The starting design was an antibody Fv directed at nucleoid-associated protein U27_04817 from Candidatus Moduliflexota.

Target sequence: MLKGLGGLGNLANMGNLMKQVQEVQAKLADIEEELAHQVVKGTAGGEMVTVEANGKQEILTVTIDPELLTPEELDMLQDMIVAATNQALEASRDLRVQRMSQLTGGLKIPGLI

Starting design: VH: EVQLLESGGDLIQPGGSLRLSCAASGVTFSKYRMSWVRQAPGKGLEWVSIIMKDGKTRYADSVKGRFTISRDNSKNTLYLQMHSLRAEDTAVYYCARTKKFDSFDVWGKGTTVTVSS VL: DIVMTQSPSFLSASVGDRVTITCRASQGIYKSLAWYQQKPGKAPKLLIQAASRLQSGVPSRFSGSGSGTEFTLTISSLQPEDFATYYCQQFEQYPSTFGQGTKVEIK

Structure prediction before any mutation:
């Protein structure tokens, strides 16, 4: 809550701040739609596992080299799926952070990012 | 027996170009990912580039945009085309086969590239 | 890039000694690590894949262990042919990177 001790000048500053917040919120839906169509990639084991995700942290595809499809490689396959997925999700989060930072002019708003 | 033999190393001036070749025998070449690894005099190993079974390529940042890896599966031959050579590219260049993981289970004898004025 | 750091850089040892070389990754690589031996004037030779999988033809005195960020190559009883430089390599992600090497010399 703004505690206004300076009269009309403080009310005008609050109104300008509220307008800026509303403009950011109005653009969020557009940004989420853009992020939904951007693709990022994670890999593990020299691309023996490749994972694609979008900018909304949704997994789109998993590609596995058939040489991993043996009982002897199950543990390495599972690790590589985890590693590639986490890499793709990190790239997704970085893309969102970058896009949101552009929107806010570098201002970090808690809970927004 | 799988054997890899590199060739094409030479003495060359900075800014020059050179093409390395690696002939493979005793192997169905198209089934393997192939890499170049280099070692500067008195230094450790540095991965340079890899070409996948489907032809996709990856490069170390130090050579990206200057080096091109390629393969001719009909000739069982791996290539490294090098452009804009620098003194720091001076090294023994090894051709290496990778199997299931990107560890290098077969190495050639190496070919020496020296970049000097 | 994942930085691989070996220690020690040099090791002086006698025949019969137990030798331990450590490799540290700057981030977790699970077991995506290989060990190589290189003698002067020769190409490297793969010893161990996936942190602990001994390659065919490599003597059983060589063993590897570790997961995540800390890895160890052990030679249980050093032999005259084991004096060489040893490298670790991560293959979890590109660019694949090597440690700086550990030279094992005769004492």
């Amino acid at each position: 809550m703004l505690k206004g001790l300076g009269g009309l000048g403080n009310l005008a500053n609050m109104g300008n701040l509220m307008k800026q917040v509303q403009e950011v919120q109005a653009k969020l839906a557009d940004i989420e739609e853009e992020l939904a169509h951007q693709v990022v990639k994670g890999t593990a084991g020299g691309e023996m596992v490749t994972v694609e995700a979008n900018g909304k942290q949704e997994i789109l595809t998993v590609t596995i080299d058939p040489e991993l499809l043996t009982p002897e490689e199950l543990d390495m396959l599972q690790d590589m799926i985890v590693a590639a997925t986490n890499q793709a999700l990190e790239a997704s989060r970085d893309l969102r952070v970058q896009r949101m930072s552009q929107l806010t002019g570098g201002l970090k708003i808690p809970g927004l990012i | 027996e799988v054997q890899l033999l590199e060739s094409g190393g030479d003495l060359i001036q900075p800014g020059g170009s050179l093409r390395l070749s690696c002939a493979a025998s005793g192997v169905t070449f198209s089934k393997y990912r192939m890499s170049w690894v280099r070692q500067a005099p008195g230094k450790g190993l540095e991965w340079v580039s890899i070409i996948m079974k489907d032809g996709k390529t990856r490069y170390a940042d130090s050579v990206k945009g200057r080096f091109t890896i390629s393969r001719d599966n009909s000739k069982n031959t791996l290539y490294l085309q090098m452009h804009s050579l620098r003194a720091e590219d001076t090294a023994v260049y090894y051709c290496a086969r990778t199997k299931k993981f990107d560890s290098f289970d077969v190495w050639g004898k190496g070919t020496t590239v020296t970049v000097s004025s | 890039d994942i930085v691989m750091t070996q220690s020690p850089s040099f090791l002086s040892a006698s025949v019969g000694d137990r030798v331990t070389i450590t490799c540290r990754a700057s981030q977790g690589i699970y077991k995506s690590l290989a060990w190589y031996q290189q003698k002067p004037g020769k190409a490297p030779k793969l010893l161990i894949q996936a942190a602990s999988r001994l390659q065919s033809g490599v003597p059983s005195r060589f063993s590897g262990s570790g997961s995540g960020t800390e890895f160890t190559l052990t030679i249980s009883s050093l032999q005259p042919e084991d004096f060489a430089t040893y490298y670790c390599q991560q293959f979890e992600q590109y660019p694949s990177t090597f440690g700086q090497g550990t030279k094992v010399e005769i004492k």

Residues are numbered sequentially along each chain, not by an antibody scheme. All structures were computed, and every effect on binding is a prediction, not a measurement.

The Fv sat across the target's Gly45–Gly46–Glu47 loop and a neighboring helical surface. Heavy-chain Phe101 lay among target Met48, Leu68, Glu73, Met76 and Met80, and light-chain Tyr30 rested against target Met76 and Asp79. Heavy-chain Asp102 and light-chain Glu92 and Tyr94 met the loop. Heavy-chain Lys53, Arg58 and Lys100 and light-chain Arg53 formed salt bridges with the target's acidic side chains. Each trial was built on the parent, the best design up to that point.

## Trial 1: heavy-chain 58, light-chain 94

Swapping heavy-chain arginine 58 to lysine and light-chain tyrosine 94 to isoleucine was predicted to destabilize the complex. Lysine kept the salt bridge to target Glu47 and avoided the like charge of target Lys41. Isoleucine, however, lost tyrosine's contact with Glu47 and its hydrogen bond to the target's Gly46 backbone. Poorer coverage of the loop may have been the cost. The parent stayed.

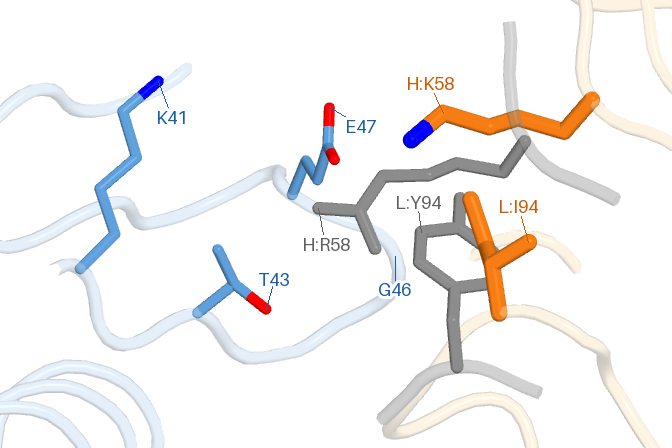
Heavy-chain arginine 58 to lysine and light-chain tyrosine 94 to isoleucine near target Lys41, Gly46 and Glu47, with old side chains gray, new ones orange and target residues blue. The close-ups each come from a single predicted structure, whose polar contacts are dashed; only those that persist from model to model count as bonds in the text.

## Trial 2: heavy-chain 101 and 102

Heavy-chain phenylalanine 101 to tyrosine, together with heavy-chain aspartate 102 to histidine, was expected to enhance affinity. Tyrosine kept most of the ring's contacts, giving up target Met48, and hydrogen-bonded to target Glu73. Aspartate had only leaned on target Gly46, whereas histidine also hydrogen-bonded to the backbone of Gly45 and Gly46. Glycines leave their backbone accessible, and removing a negative charge may also have suited this acidic surface. Both swaps were carried forward, their separate contributions unknown.

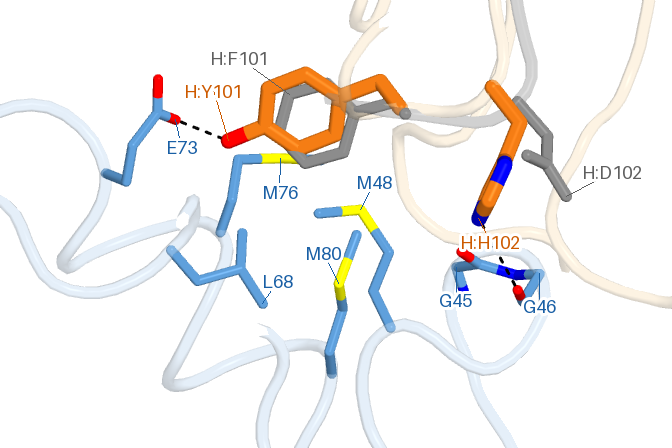
Heavy-chain phenylalanine 101 to tyrosine and aspartate 102 to histidine, with target Gly45, Gly46, Glu73 and Met76.

## Trial 3: heavy-chain 101, light-chain 53

Heavy-chain tyrosine 101 to arginine and light-chain arginine 53 to phenylalanine were predicted to destabilize the complex severely. The Fv could not be placed reliably, so its new contacts were unknown. Plausibly, a charge was unwelcome among the target's leucine and methionines, while phenylalanine could not replace arginine's salt bridges to target Glu73 and Asp75. Neither swap was kept.

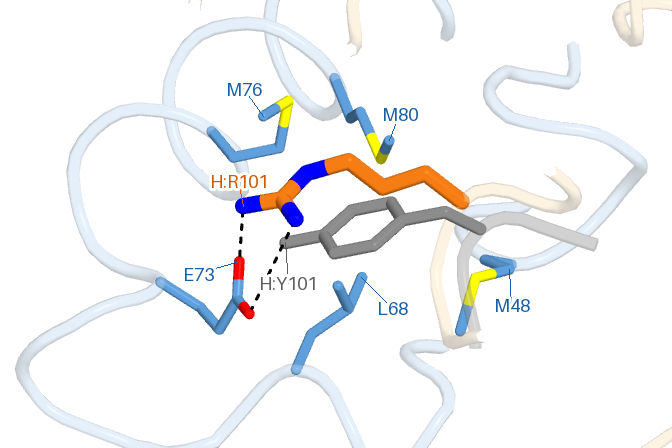
Heavy-chain tyrosine 101 to arginine, with target Leu68, Glu73, Met76 and Met80.

## Trial 4: light-chain 32 and 94

Changing light-chain serine 32 to isoleucine and light-chain tyrosine 94 to phenylalanine was predicted to stabilize the complex. Serine had only grazed target Gly45 and Met80, while the larger isoleucine settled against Gly45. Phenylalanine covered target Gly46 and Glu47 as tyrosine had, and light-chain Tyr30 gained contact with target Met76 and Met80. Closer nonpolar packing was a likely explanation. This design became the parent.

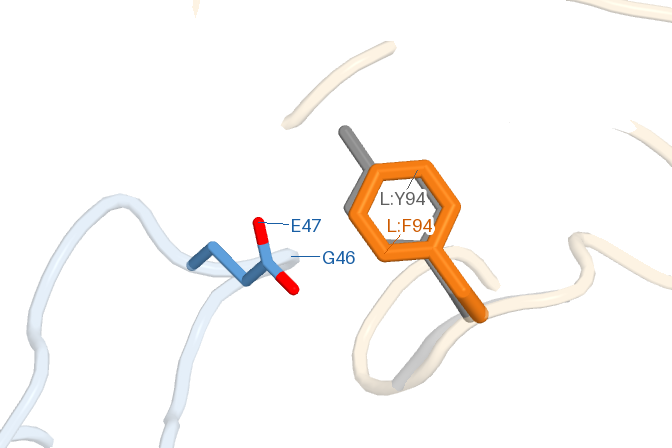
Light-chain tyrosine 94 to phenylalanine beside target Gly46 and Glu47.

## Trial 5: light-chain 30

Light-chain tyrosine 30 to tryptophan was expected to reduce affinity. Tryptophan still lay against target Met76, Asp79 and Met80, but lost the hydrogen bond to Asp79. Light-chain Ala50 and Gln93 also lost contacts, suggesting that the bulkier ring disturbed the surrounding fit. The swap was dropped.

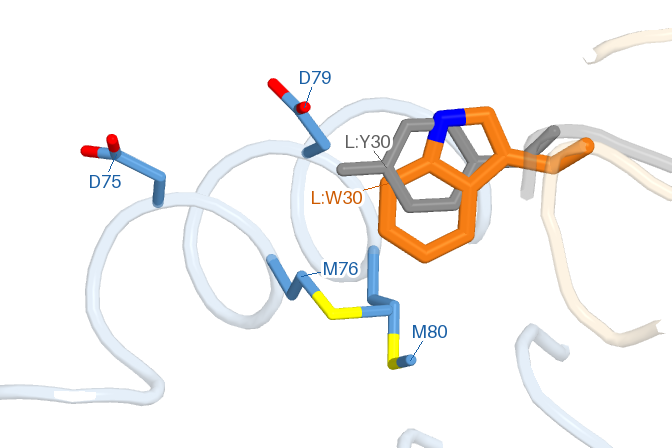
Light-chain tyrosine 30 to tryptophan, with target Met76, Asp79 and Met80.

## Trial 6: heavy-chain 101, light-chain 30

Pairing heavy-chain tyrosine 101 to isoleucine with light-chain tyrosine 30 to phenylalanine was predicted to destabilize the complex. Isoleucine only skimmed the patch that tyrosine had covered and could not hydrogen-bond to target Glu73. Phenylalanine lost target Met76, Met80 and the hydrogen bond to Asp79, though it reached Ala83. Either swap could have been responsible, and the parent stood.

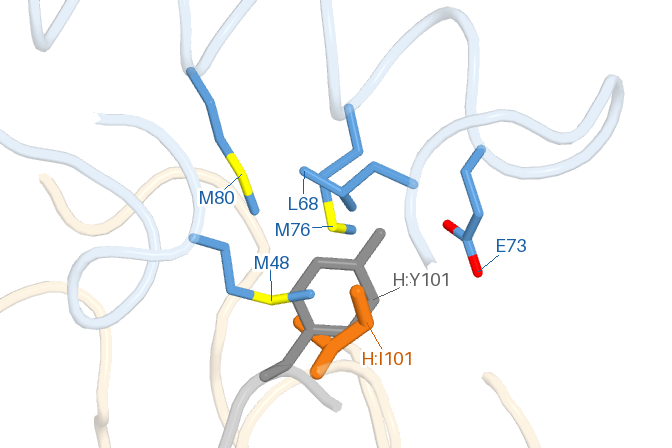
Heavy-chain tyrosine 101 to isoleucine among target Met48, Leu68, Glu73, Met76 and Met80.

## Trial 7: heavy-chain 101

With heavy-chain tyrosine 101 to leucine, predicted affinity was essentially unchanged. Leucine retained only target Met76 and lost the hydrogen bond to Glu73, while light-chain Ile32 shifted from target Gly45 to Met80. The contacts did not explain this tolerance, but the ring appeared dispensable. The parent kept tyrosine.

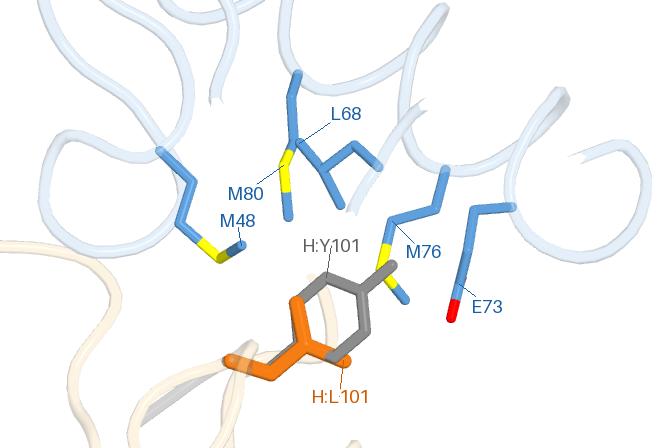
Heavy-chain tyrosine 101 to leucine, with target Glu73, Met76 and Met80.

## Trial 8: light-chain 30 and 53

Reduced affinity was expected from light-chain tyrosine 30 to histidine combined with light-chain arginine 53 to proline. The smaller, polar histidine touched target Asp79 without tyrosine's hydrogen bond and left Met76 and Met80. Proline gave up the salt bridge to target Glu73 and found no lasting partner. Both losses may have mattered, and neither swap was retained.

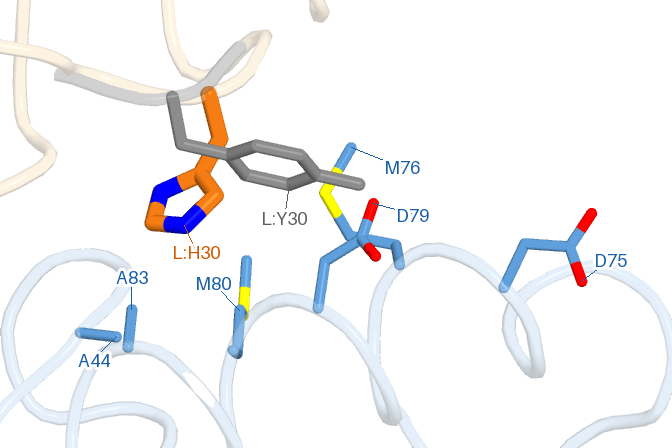
Light-chain tyrosine 30 to histidine near target Met76, Asp79 and Met80.

## Trial 9: light-chain 94

Reverting light-chain phenylalanine 94 to tyrosine left the predicted stability about the same. Both rings covered target Gly46 and Glu47, so the hydroxyl seemed unimportant. This pointed to light-chain Ile32 as the main source of the gain in trial 4. Phenylalanine stayed.

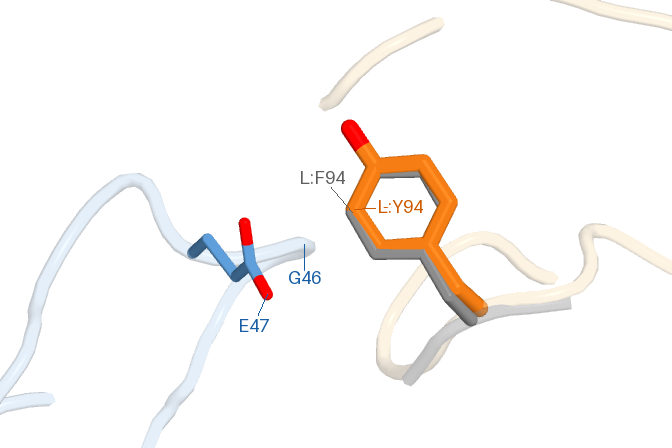
Light-chain phenylalanine 94 to tyrosine against target Gly46 and Glu47.

## Trial 10: light-chain 92 and 94

Light-chain glutamate 92 to glutamine plus light-chain phenylalanine 94 to leucine was expected to reduce affinity sharply. Glutamine stayed against target Ala44 but traded the hydrogen bonds with Gly45 and Gly46 for one to the Thr43 backbone. Leucine scarcely reached target Gly46 and Glu47. Without a flat ring over it, the loop may have slipped out of its hydrogen-bonded position. The pair was discarded.

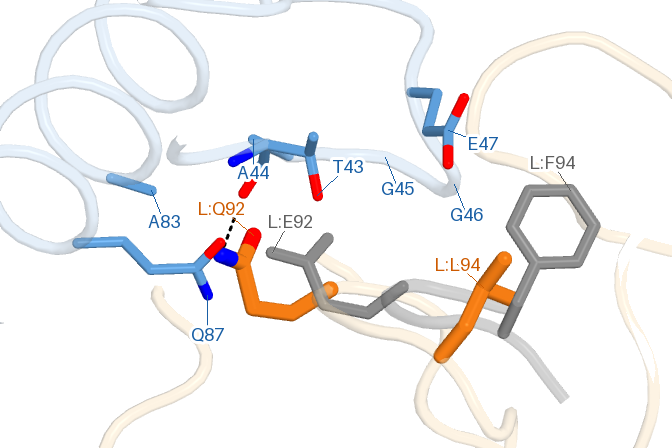
Light-chain glutamate 92 to glutamine and phenylalanine 94 to leucine along the target from Thr43 to Glu47.

## Trial 11: light-chain 30

Light-chain tyrosine 30 to leucine was predicted to stabilize the complex. Leucine gave up the hydrogen bond to target Asp79 but nestled against Asp79, Met80 and Ala83. Light-chain Lys31 and Ile32 took over target Met76, and light-chain Glu92 gained a backbone hydrogen bond with target Gly45. A compact nonpolar side chain apparently let its neighbors fit better. This design became the parent.

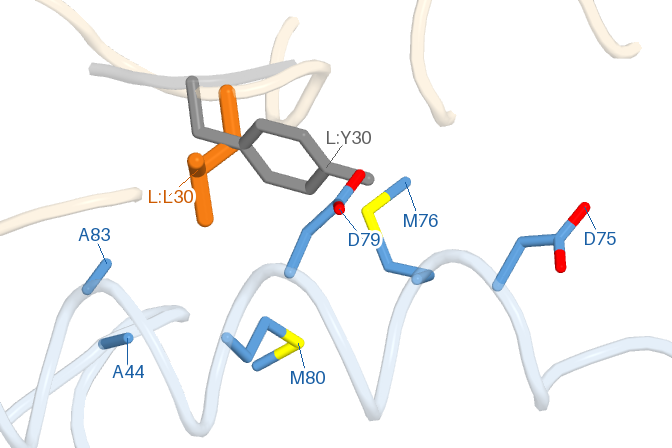
Light-chain tyrosine 30 to leucine, with target Asp79, Met80 and Ala83.

## Trial 12: light-chain 92

No appreciable change in affinity was expected from light-chain glutamate 92 to phenylalanine. The ring kept target Ala44 and added Ala83, perhaps offsetting the lost side-chain hydrogen bond to target Gly45. Backbone pairing with Gly45 and Gly46 survived. The parent was retained.

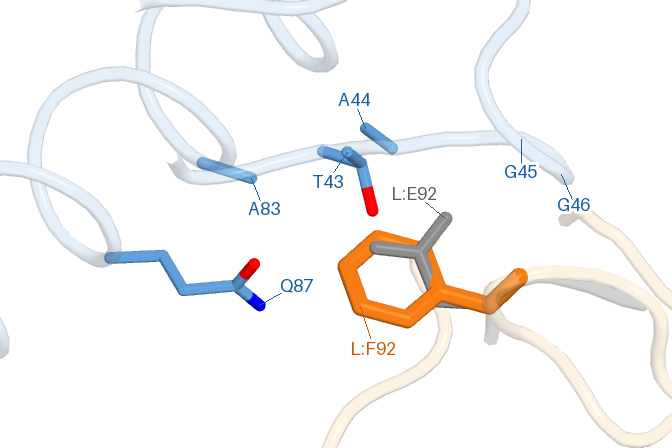
Light-chain glutamate 92 to phenylalanine near target Ala44, Gly45, Gly46 and Ala83.

## Trial 13: light-chain 92

Light-chain glutamate 92 to glutamine, on its own, was predicted to leave stability much as it was. Glutamine reproduced glutamate's contacts with target Ala44, Gly45 and Gly46, so the charge seemed unnecessary. That implicated light-chain Leu94 in trial 10, although the parent had since changed. Glutamate remained.

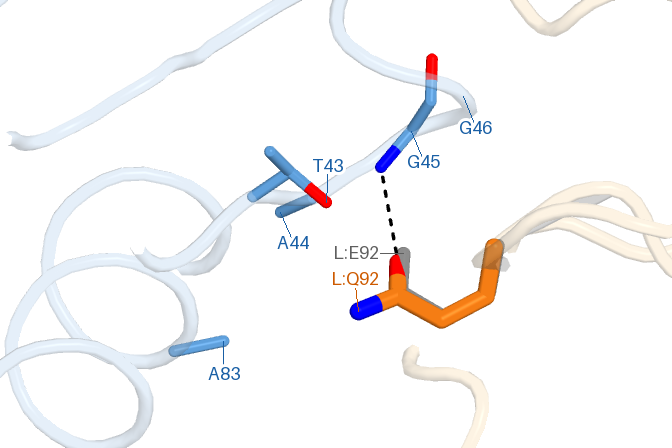
Light-chain glutamate 92 to glutamine beside target Ala44, Gly45 and Gly46.

## Trial 14: heavy-chain 102, light-chain 53

Heavy-chain histidine 102 to tyrosine with light-chain arginine 53 to leucine was predicted to destabilize the complex. Tyrosine reached target Met48 and hydrogen-bonded to the Glu47 backbone, but lost histidine's bonds to Gly45 and Gly46. Leucine forfeited the salt bridge to target Glu73 and made no consistent contact. The added packing seemingly could not repay these polar losses, and both swaps were dropped.

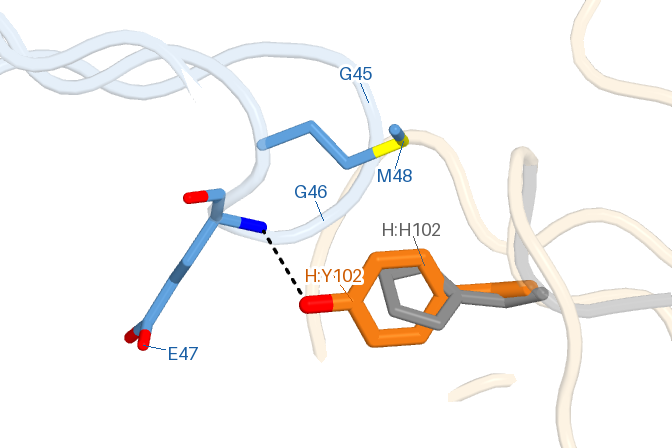
Heavy-chain histidine 102 to tyrosine along the target from Gly45 to Met48.

## Trial 15: light-chain 92

Swapping light-chain glutamate 92 to lysine was expected to reduce affinity. Backbone pairing with target Gly45 and Gly46 persisted, but the side chain lost both Ala44 and its hydrogen bond to Gly45. Light-chain Gln93 let go of target Thr43, as it had in trials 12 and 13 without a predicted penalty. Losing Ala44, or adding positive charge here, was therefore the likelier cause. The parent stayed.

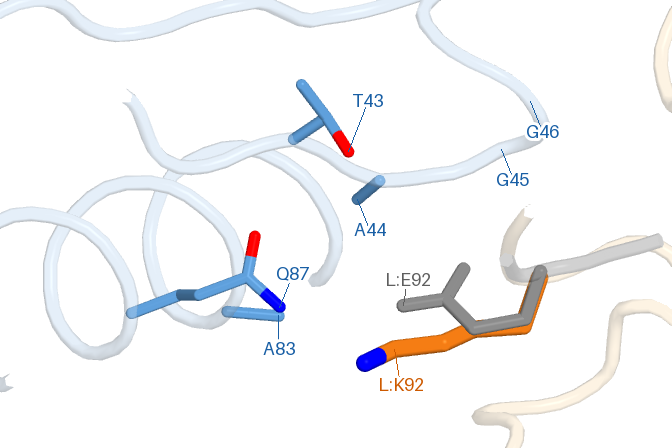
Light-chain glutamate 92 to lysine, with target Thr43, Ala44, Gly45 and Gly46.

## The final design

The best design came from trial 11 and carried heavy-chain Tyr101 and His102 with light-chain Leu30, Ile32 and Phe94. Its predicted affinity was far above that of the start, and its modelled interface was moderately confident.

Final design: VH: EVQLLESGGDLIQPGGSLRLSCAASGVTFSKYRMSWVRQAPGKGLEWVSIIMKDGKTRYADSVKGRFTISRDNSKNTLYLQMHSLRAEDTAVYYCARTKKYHSFDVWGKGTTVTVSS VL: DIVMTQSPSFLSASVGDRVTITCRASQGILKILAWYQQKPGKAPKLLIQAASRLQSGVPSRFSGSGSGTEFTLTISSLQPEDFATYYCQQFEQFPSTFGQGTKVEIK

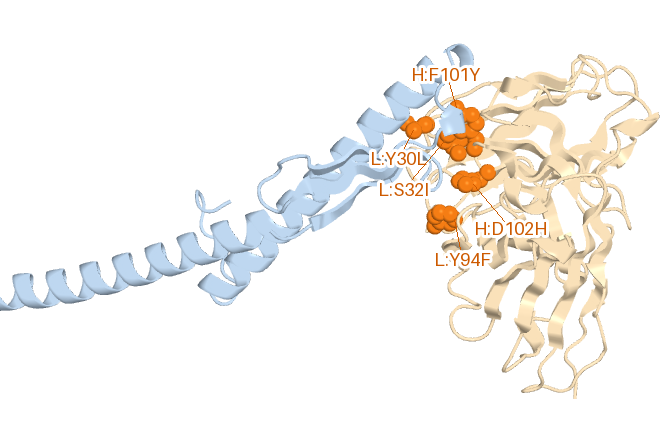
The whole final complex, with the target pale blue, the binder pale orange and side chains that differ from the start as orange spheres.

## What this target wants

At the target's glycine loop, the predictions favored backbone hydrogen bonds and aromatic cover: histidine at heavy-chain 102 and phenylalanine or tyrosine at light-chain 94. Light-chain 92 paired through its backbone and accepted glutamate, glutamine or phenylalanine.

Around target Met76, Met80 and Ala83, they favored compact nonpolar side chains, leucine at light-chain 30 and isoleucine at light-chain 32. Heavy-chain 101 accepted tyrosine or leucine on the adjoining patch.

The favored design also met target Glu47, Asp65, Glu67 and Glu73 with positive charges from heavy-chain Arg33, Lys53, Arg58 and Lys100 and light-chain Arg53. Every design that replaced light-chain Arg53 fared worse, though each carried a second swap.

The predictions argued most directly against tryptophan at light-chain 30 and lysine at light-chain 92. On evidence from paired swaps, they also disfavored aliphatic side chains at light-chain 94, phenylalanine or histidine at light-chain 30, arginine or isoleucine at heavy-chain 101, and tyrosine at heavy-chain 102.